Target, plasmid stabilization protein ParE from bacteria: MAHIKLTRRANLDLVAIYDYSTEQWGEHVADEYINGLQNVLLLLQDNPKLLTYNPTISSRFQCFRHQKHWLICETIGDVIIVLTVLHTSMNLLENLKKYEPSLEQEAETLYKRLKN

Starting minibinder: MSEKAKKYLREMLAIAEFLLLTVPDESKLSILAQIIILIKALLNMEDDKERENRILKELKKTIKEALKMFEKDPEVKKDLEKIFKLFEKVAGN

Predicted complex (target, then binder):
């Protein structure tokens, strides 16, 4: 069993997804969507092999798609770190390459706090 | 939900959003994000009293869990206690 943890960036992404979803589809649909994403986090915790590398998305980070969003993750030891949550319409390869050093640093910082 | 209750919810939201941006320990942030989403759900909700009551119950539980998680962080705990006092005004207690 792996432990799943979200960076500050990933937590902010979830709040932003909720805001956008509420604006587009209303509160009830947004609630169902965010609960679905949270259930995916539990699924990945129990089944970490579902995270895979997809070169069209990233050669560096593990990915998992839920409906209209990609969960971008890195596994360090027994911890799955969710780095960011990005909409499928984005230019993911370009954005993830641009932010790679920041995402790596954020993951390392979070992992060290969990182990101290 | 009354306009007075919505005012309290917006005050709670401002505090919780500040905490999500400023708390240094990233391992403790997800419960703050959950509090934010639950408050937003109450602010955006159409007339559905049963669903409102379920979300209020979940929000109360989540604030109490956050208070336990941050019991050794007195400045964060102080802000969470303010959120809980505002919650009590929303819940009519």
């Amino acid at each position: 069993m792996a432990h799943i943890k979200l960076t500050r960036r990933a937590n902010l992404d979830l709040v932003a997804i909720y805001d956008y979803s509420t604006e587009q589809w209303g509160e009830h649909v947004a609630d169902e969507y965010i609960n679905g994403l949270q259930n995916v986090l539990l699924l990945l915790q129990d089944n970490p092999k579902l995270l895979t590398y997809n070169p069209t998305i990233s050669s560096r980070f593990q990915c998992f798609r839920h409906q209209k969003h990609w969960l971008i993750c890195e596994t360090i030891g027994d911890v799955i770190i969710v780095l960011t949550v990005l909409h499928t319409s984005m230019n993911l390869l370009e954005n993830l390459k641009k932010y790679e050093p920041s995402l790596e640093q954020e993951a390392e910082t979070l992992y060290k706090r969990l182990k101290n | 939900m009354s306009e007075k209750a919505k005012k309290y919810l917006r005050e709670m939201l401002a505090i919780a959003e500040f905490l999500l941006l400023t708390v240094p320990d990233e391992s403790k942030l997800s419960i703050l994000a959950q509090i934010i989403i639950l408050i937003k759900a109450l602010l955006n909700m159409e007339d559905d009293k049963e669903r409102e009551n379920r979300i209020l119950k979940e929000l109360k539980k989540t604030i109490k869990e956050a208070l336990k998680m941050f019991e050794k962080d007195p400045e964060v705990k102080k802000d969470l206690e303010k959120i809980f006092k505002l919650f009590e005004k929303v819940a009519g207690n």

All structures and binding effects described here come from computational prediction, and none has been measured.

## Candidate 1: I37->F

Binder I37, in helix 2, rests against target V15 and Y18. Following I37->F, the binder is predicted to bind much more weakly. No reliable bound arrangement emerges, perhaps because the rigid ring does not fit the space that isoleucine fills. The starting design remains the running best.

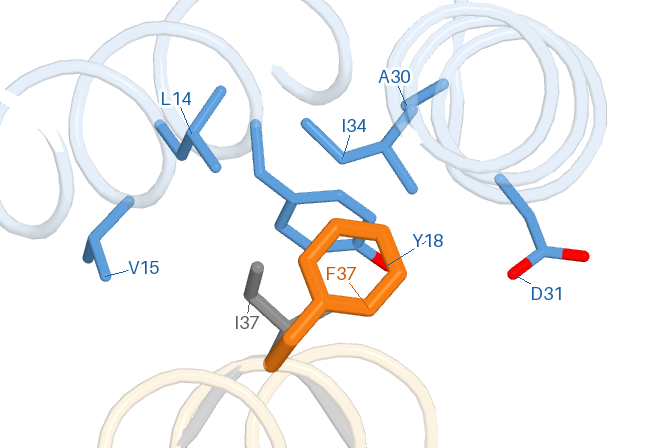
I37->F, overlaid on the earlier pose near target V15, Y18 and I34, with the old side chain gray, the new one orange and target residues blue. Each close-up shows one of several predicted models, with close polar atoms joined by dashes; the text follows the consensus of the predictions, so the two can differ.

## Candidate 2: S30->T

Binder S30, in helix 2, hydrogen-bonds to target N11. Taken alone, the S30->T variant may well bind more tightly than the running best, according to the prediction. T30 keeps the same bond, so the contacts do not explain the gain, although the added methyl group might steady the hydroxyl. This candidate becomes the running best.

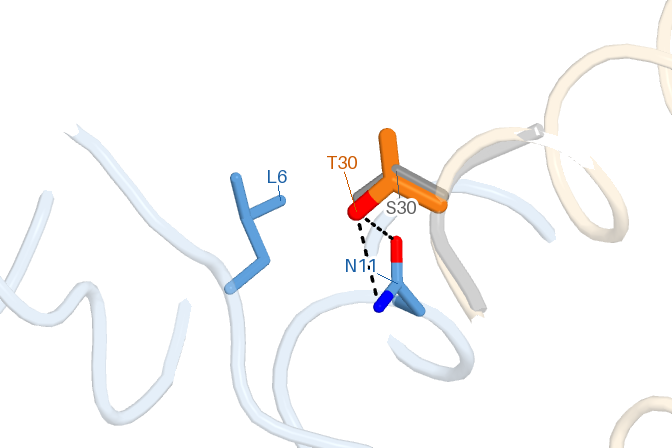
S30->T with target L6 and N11.

## Candidate 3: P24->D, I37->V, K40->Y

Binder loop residue P24 grazes target R8 and R113. In helix 2, I37 lies against target V15, Y18 and I34, while K40 contacts target Y18 and forms a salt bridge with D19. What these substitutions produce is far weaker predicted binding, with no dependable pose. Tyrosine cannot replace the charge pair and valine offers less nonpolar surface, but the individual effects cannot be separated. None is kept.

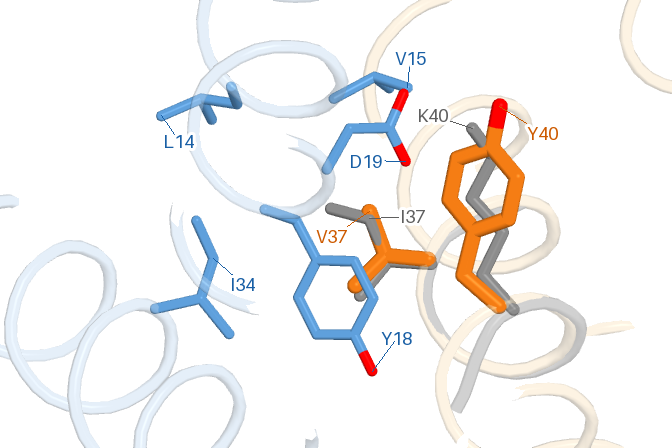
I37->V and K40->Y, overlaid on the earlier pose near target V15, Y18, D19 and I34.

## Candidate 4: L29->K

Binder L29, in helix 2, leans on target R8. In the model, L29->K lowers affinity sharply and leaves the binder's placement uncertain. A likely reason is that lysine puts a positive charge beside the arginine, where leucine offered a neutral surface. L29 stays.

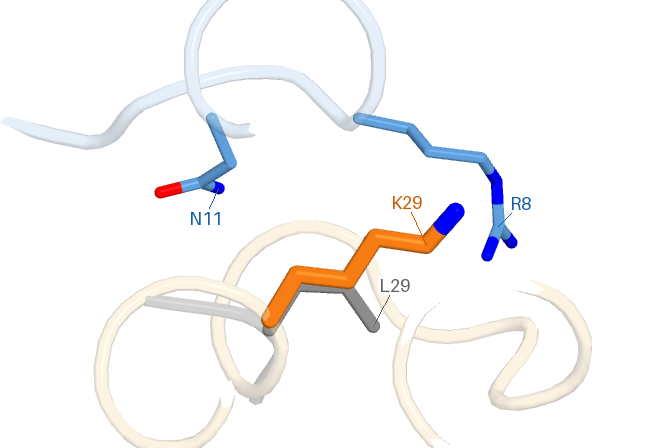
L29->K, overlaid on the earlier pose near target R8 and N11.

## Candidate 5: A33->L

Binder A33, in helix 2, sits against target N11. Our model suggests that A33->L greatly hinders recognition of the target. L33 contacts target L14 and V15 instead, and binder R51 loses its packing against target H28. The larger side chain may shift a closely seated helix, at a cost that the new nonpolar contacts do not repay. A33 is retained.

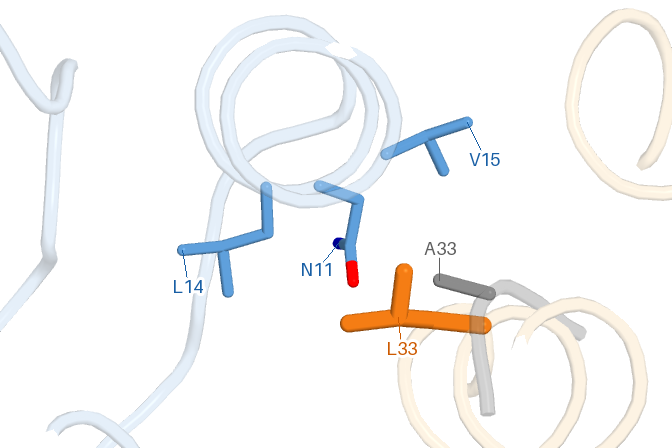
A33->L with target N11, L14 and V15.

## Candidate 6: L21->F

Binder L21, in helix 1, touches target L12 and hydrogen-bonds through its backbone to target R8. What L21->F is predicted to do to binding is weaken it. F21 preserves both interactions, so the cause is not evident, though the bulky ring may be harder to accommodate. The substitution is dropped.

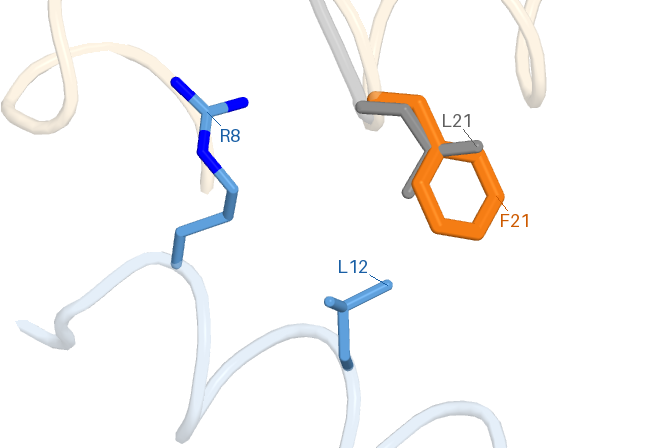
L21->F with target R8 and L12.

## Candidate 7: L21->R, E26->F, K40->Q

Binder L21 contacts target R8 and L12, loop residue E26 forms a salt bridge with R8, and K40 forms one with target D19. Following these substitutions, the binder is expected to bind far more weakly, and the complex cannot be modelled with confidence. Removing both charge pairs and adding a positive charge near R8 could each contribute. The running best is unchanged.

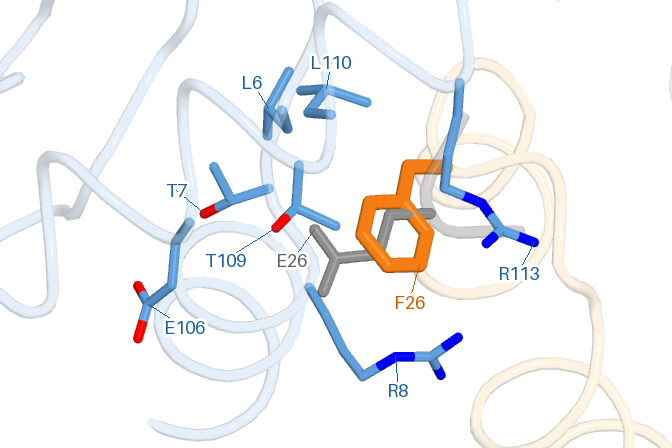
E26->F with nearby target residues, including R8, E106, L110 and R113.

## Candidate 8: A41->N

Binder A41, in helix 2, touches target E27. On its own, the A41->N variant is predicted to bind more tightly than the running best. N41 hydrogen-bonds to target Y18 and D31, adds a backbone hydrogen bond with Y18, and fits against Y18, E27 and D31. Its amide can both donate and accept hydrogen bonds, which probably suits this polar patch better than a methyl group. N41 joins T30 in the running best.

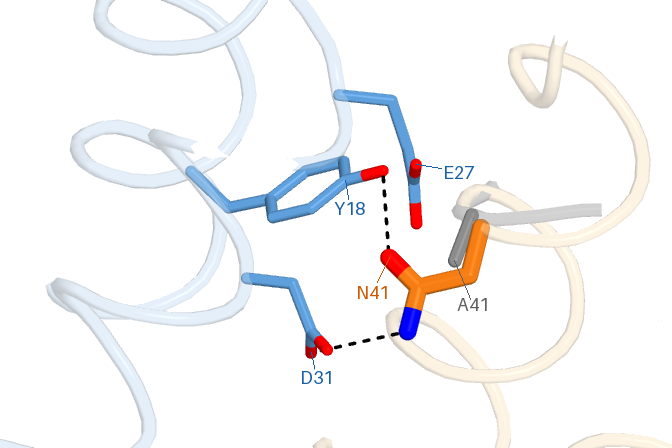
A41->N with target Y18, E27 and D31.

## Candidate 9: E26->Q

Binder E26 lies along target R8 and pairs with its charge. E26->Q produces much weaker computed binding, and no trustworthy pose is found. Glutamine is nearly the same shape as glutamate but neutral, which suggests that the negative charge itself matters. E26 stays.

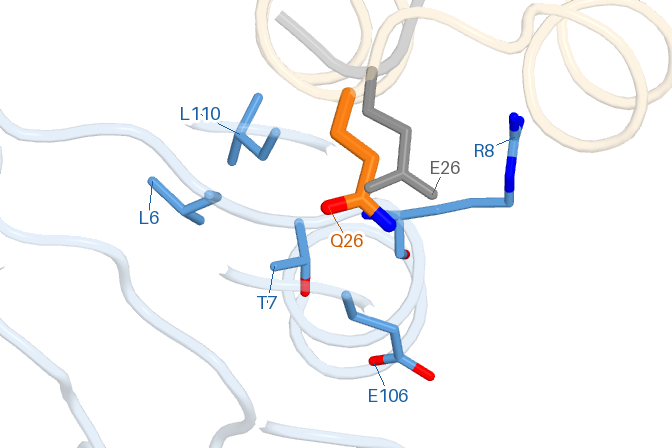
E26->Q, overlaid on the earlier pose near target L6, T7, R8, E106 and L110.

## Candidate 10: L19->M, L21->E, A33->L

Binder L19, in helix 1, has no consistent target contact, whereas L21 meets target R8 and L12, and A33 meets target N11. Together, the substitutions lower predicted affinity substantially.

M19 brushes R8, E21 retains the leucine's contacts, and L33 touches target N11 and L14. Binder L20 gains contact with N11, but T30 loses its hydrogen bond there, and N41 loses its packing and backbone bond with target Y18. A33->L is a plausible contributor, given its effect in candidate 5, although the others may share the cost. None is carried forward.

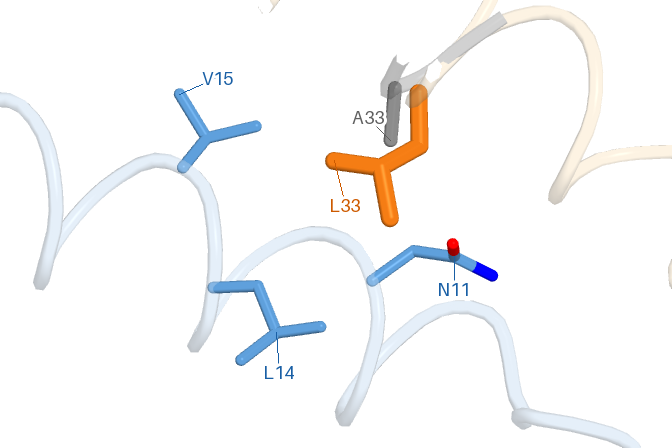
A33->L with target N11, L14 and V15.

## Candidate 11: I55->Y

Binder I55, in helix 3, makes no lasting contact with the target. Our model suggests that I55->Y has little effect on recognition. Y55 reaches target D31, lying against it and forming a hydrogen bond. The bond may only offset the cost of displacing water from the carboxylate. The running best keeps I55.

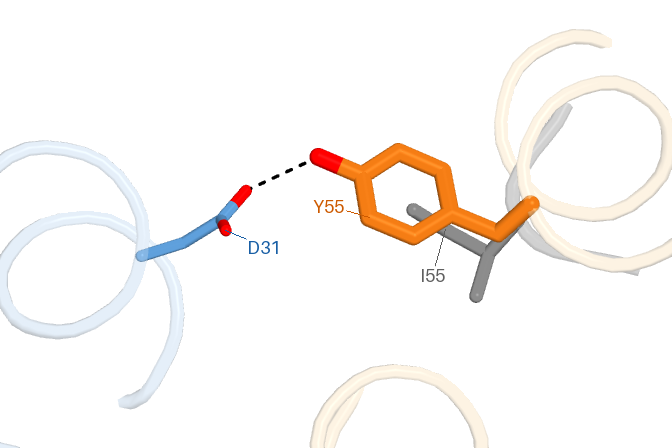
I55->Y with target D31.

## Candidate 12: L21->D

Binder L21 provides packing against target L12 and a backbone hydrogen bond to target R8. L21->D leaves predicted binding about as it is. D21 only skims these residues, so the leucine's contacts appear dispensable, or perhaps attraction to the nearby arginine compensates for them. The substitution is not adopted.

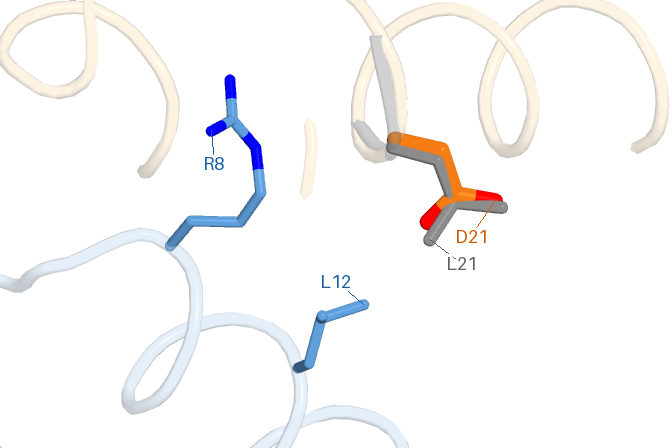
L21->D with target R8 and L12.

## Candidate 13: D25->E

Binder D25, in the loop between helices 1 and 2, makes only glancing contact with target R113. Following D25->E, the binder is predicted to bind much more weakly. E25 has the same charge and the same marginal contact, leaving the loss unexplained. The shorter aspartate might help shape the loop. D25 is retained.

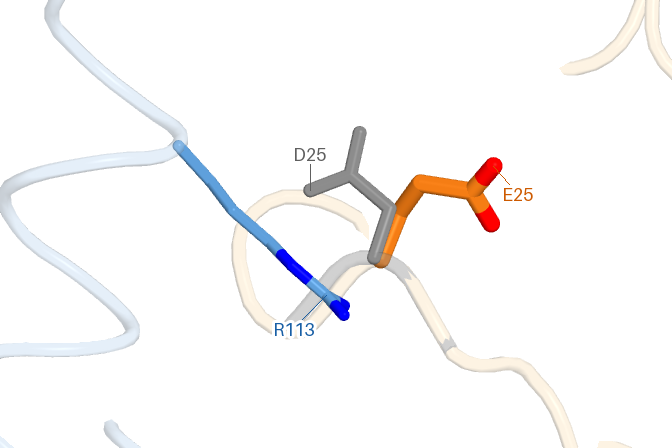
D25->E with target R113.

## Candidate 14: L21->I, D25->A, K40->R

Binder L21 contacts target R8 and L12, D25 grazes target R113, and K40 lies against target Y18 while pairing with D19. This variant is expected to bind far less tightly than the running best, and its docking is unresolved. L21->I and K40->R are chemically conservative, whereas D25->A alters a position already seen to be sensitive, but none is tested alone. All are discarded.

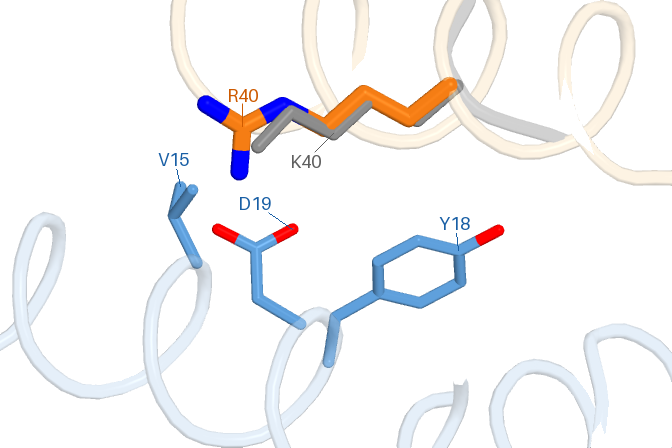
K40->R, overlaid on the earlier pose near target V15, Y18 and D19.

## Candidate 15: L20->H

Binder L20, in helix 1, rests on target L12 and makes a backbone hydrogen bond to target R8. What L20->H produces is a large drop in predicted binding. H20 keeps both interactions, but neighboring binder L21 loses its packing against L12. A flat, polar ring probably complements this nonpolar spot poorly. L20 stays.

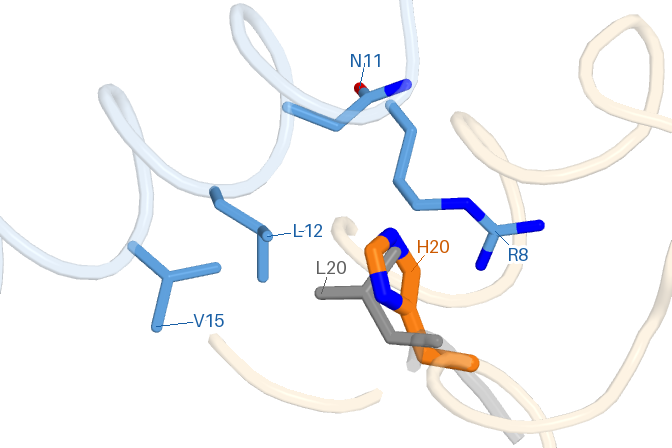
L20->H with target R8, N11, L12 and V15.

## Candidate 16: Q34->L

Binder Q34, in helix 2, scarcely reaches target Q38. Q34->L keeps computed affinity roughly unchanged. L34 is just as peripheral, which suggests that the glutamine's amide contributes little to the interface. The running best retains Q34.

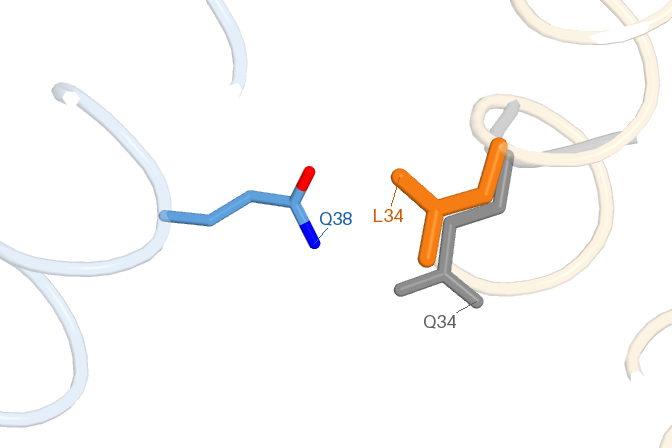
Q34->L with target Q38.

## Candidate 17: F18->Y, M45->V, I55->Y

Binder F18, in helix 1, and I55 have no persistent target contacts, while M45, in the loop after helix 2, brushes target E27. Our model suggests that these substitutions together enhance recognition of the target.

Binder Y18 still makes no steady contact, but V45 settles against target E27, and Y55 hydrogen-bonds to E27 and lies against both E27 and D31. Binder R54 takes over the salt bridge with D31 from R51. The gain may reflect a better fit around this acidic patch. Because I55->Y alone made little difference, at least one of the other substitutions seems to be needed. All three enter the running best.

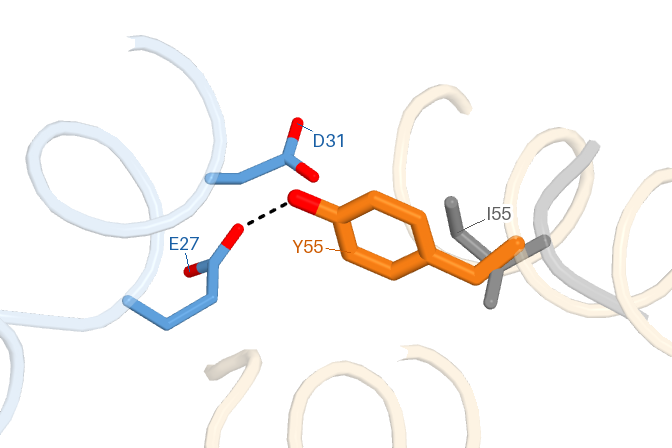
I55->Y with target E27 and D31.

## Candidate 18: L20->M

Binder L20 contacts target L12 and bonds through its backbone to target R8. L20->M is predicted to leave binding essentially as it is. M20 preserves these interactions and also touches target N11. A flexible nonpolar chain seems able to stand in for leucine, as histidine could not. The substitution is not kept.

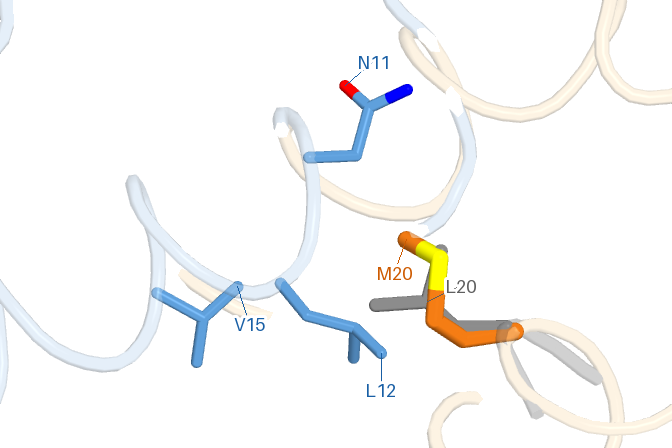
L20->M with target N11, L12 and V15.

## Final design and interface preferences

The best design overall is candidate 17, which carries F18->Y, S30->T, A41->N, M45->V and I55->Y. It is predicted to bind far better than the starting design, with a confidently modelled interface.

Final sequence: MSEKAKKYLREMLAIAEYLLLTVPDESKLTILAQIIILIKNLLNVEDDKERENRYLKELKKTIKEALKMFEKDPEVKKDLEKIFKLFEKVAGN

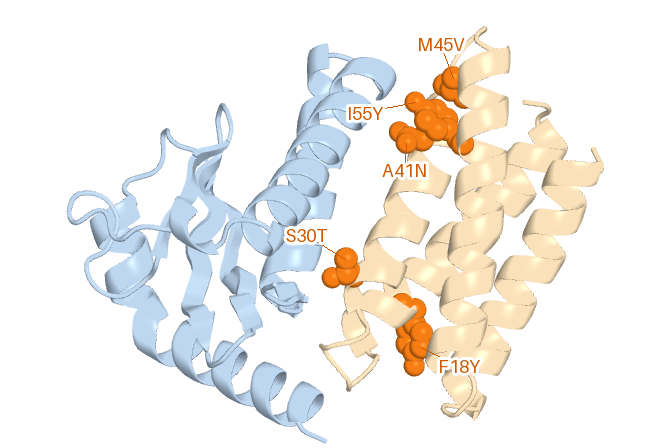
The final complex, with the target pale blue, the binder pale orange and side chains that differ from the start shown as orange spheres.

Around target R8 and L12, the predictions favor a negative charge at binder position 26, leucine rather than lysine at 29, and leucine or methionine at 20. The backbone of binder residues 20, 21 and 23 also hydrogen-bonds to R8. Position 21 tolerates aspartate, and the adjoining loop prefers aspartate to glutamate at 25.

Along target N11, V15 and Y18, they favor threonine at binder position 30, a small residue at 33 and isoleucine rather than phenylalanine at 37. Binder I36 adds packing against V15, and K40 pairs with target D19, although K40 is only ever replaced alongside other residues.

At target Y18, E27 and D31, they favor hydrogen-bonding partners, most clearly asparagine at binder position 41. Binder N44, R51 and R54 add polar contacts, while V45 and Y55 are supported only in combination with binder Y18.

The changes to avoid, by these predictions, are neutralizing binder E26, lengthening D25, placing lysine at 29 or histidine at 20, and adding bulk at 21, 33 or 37.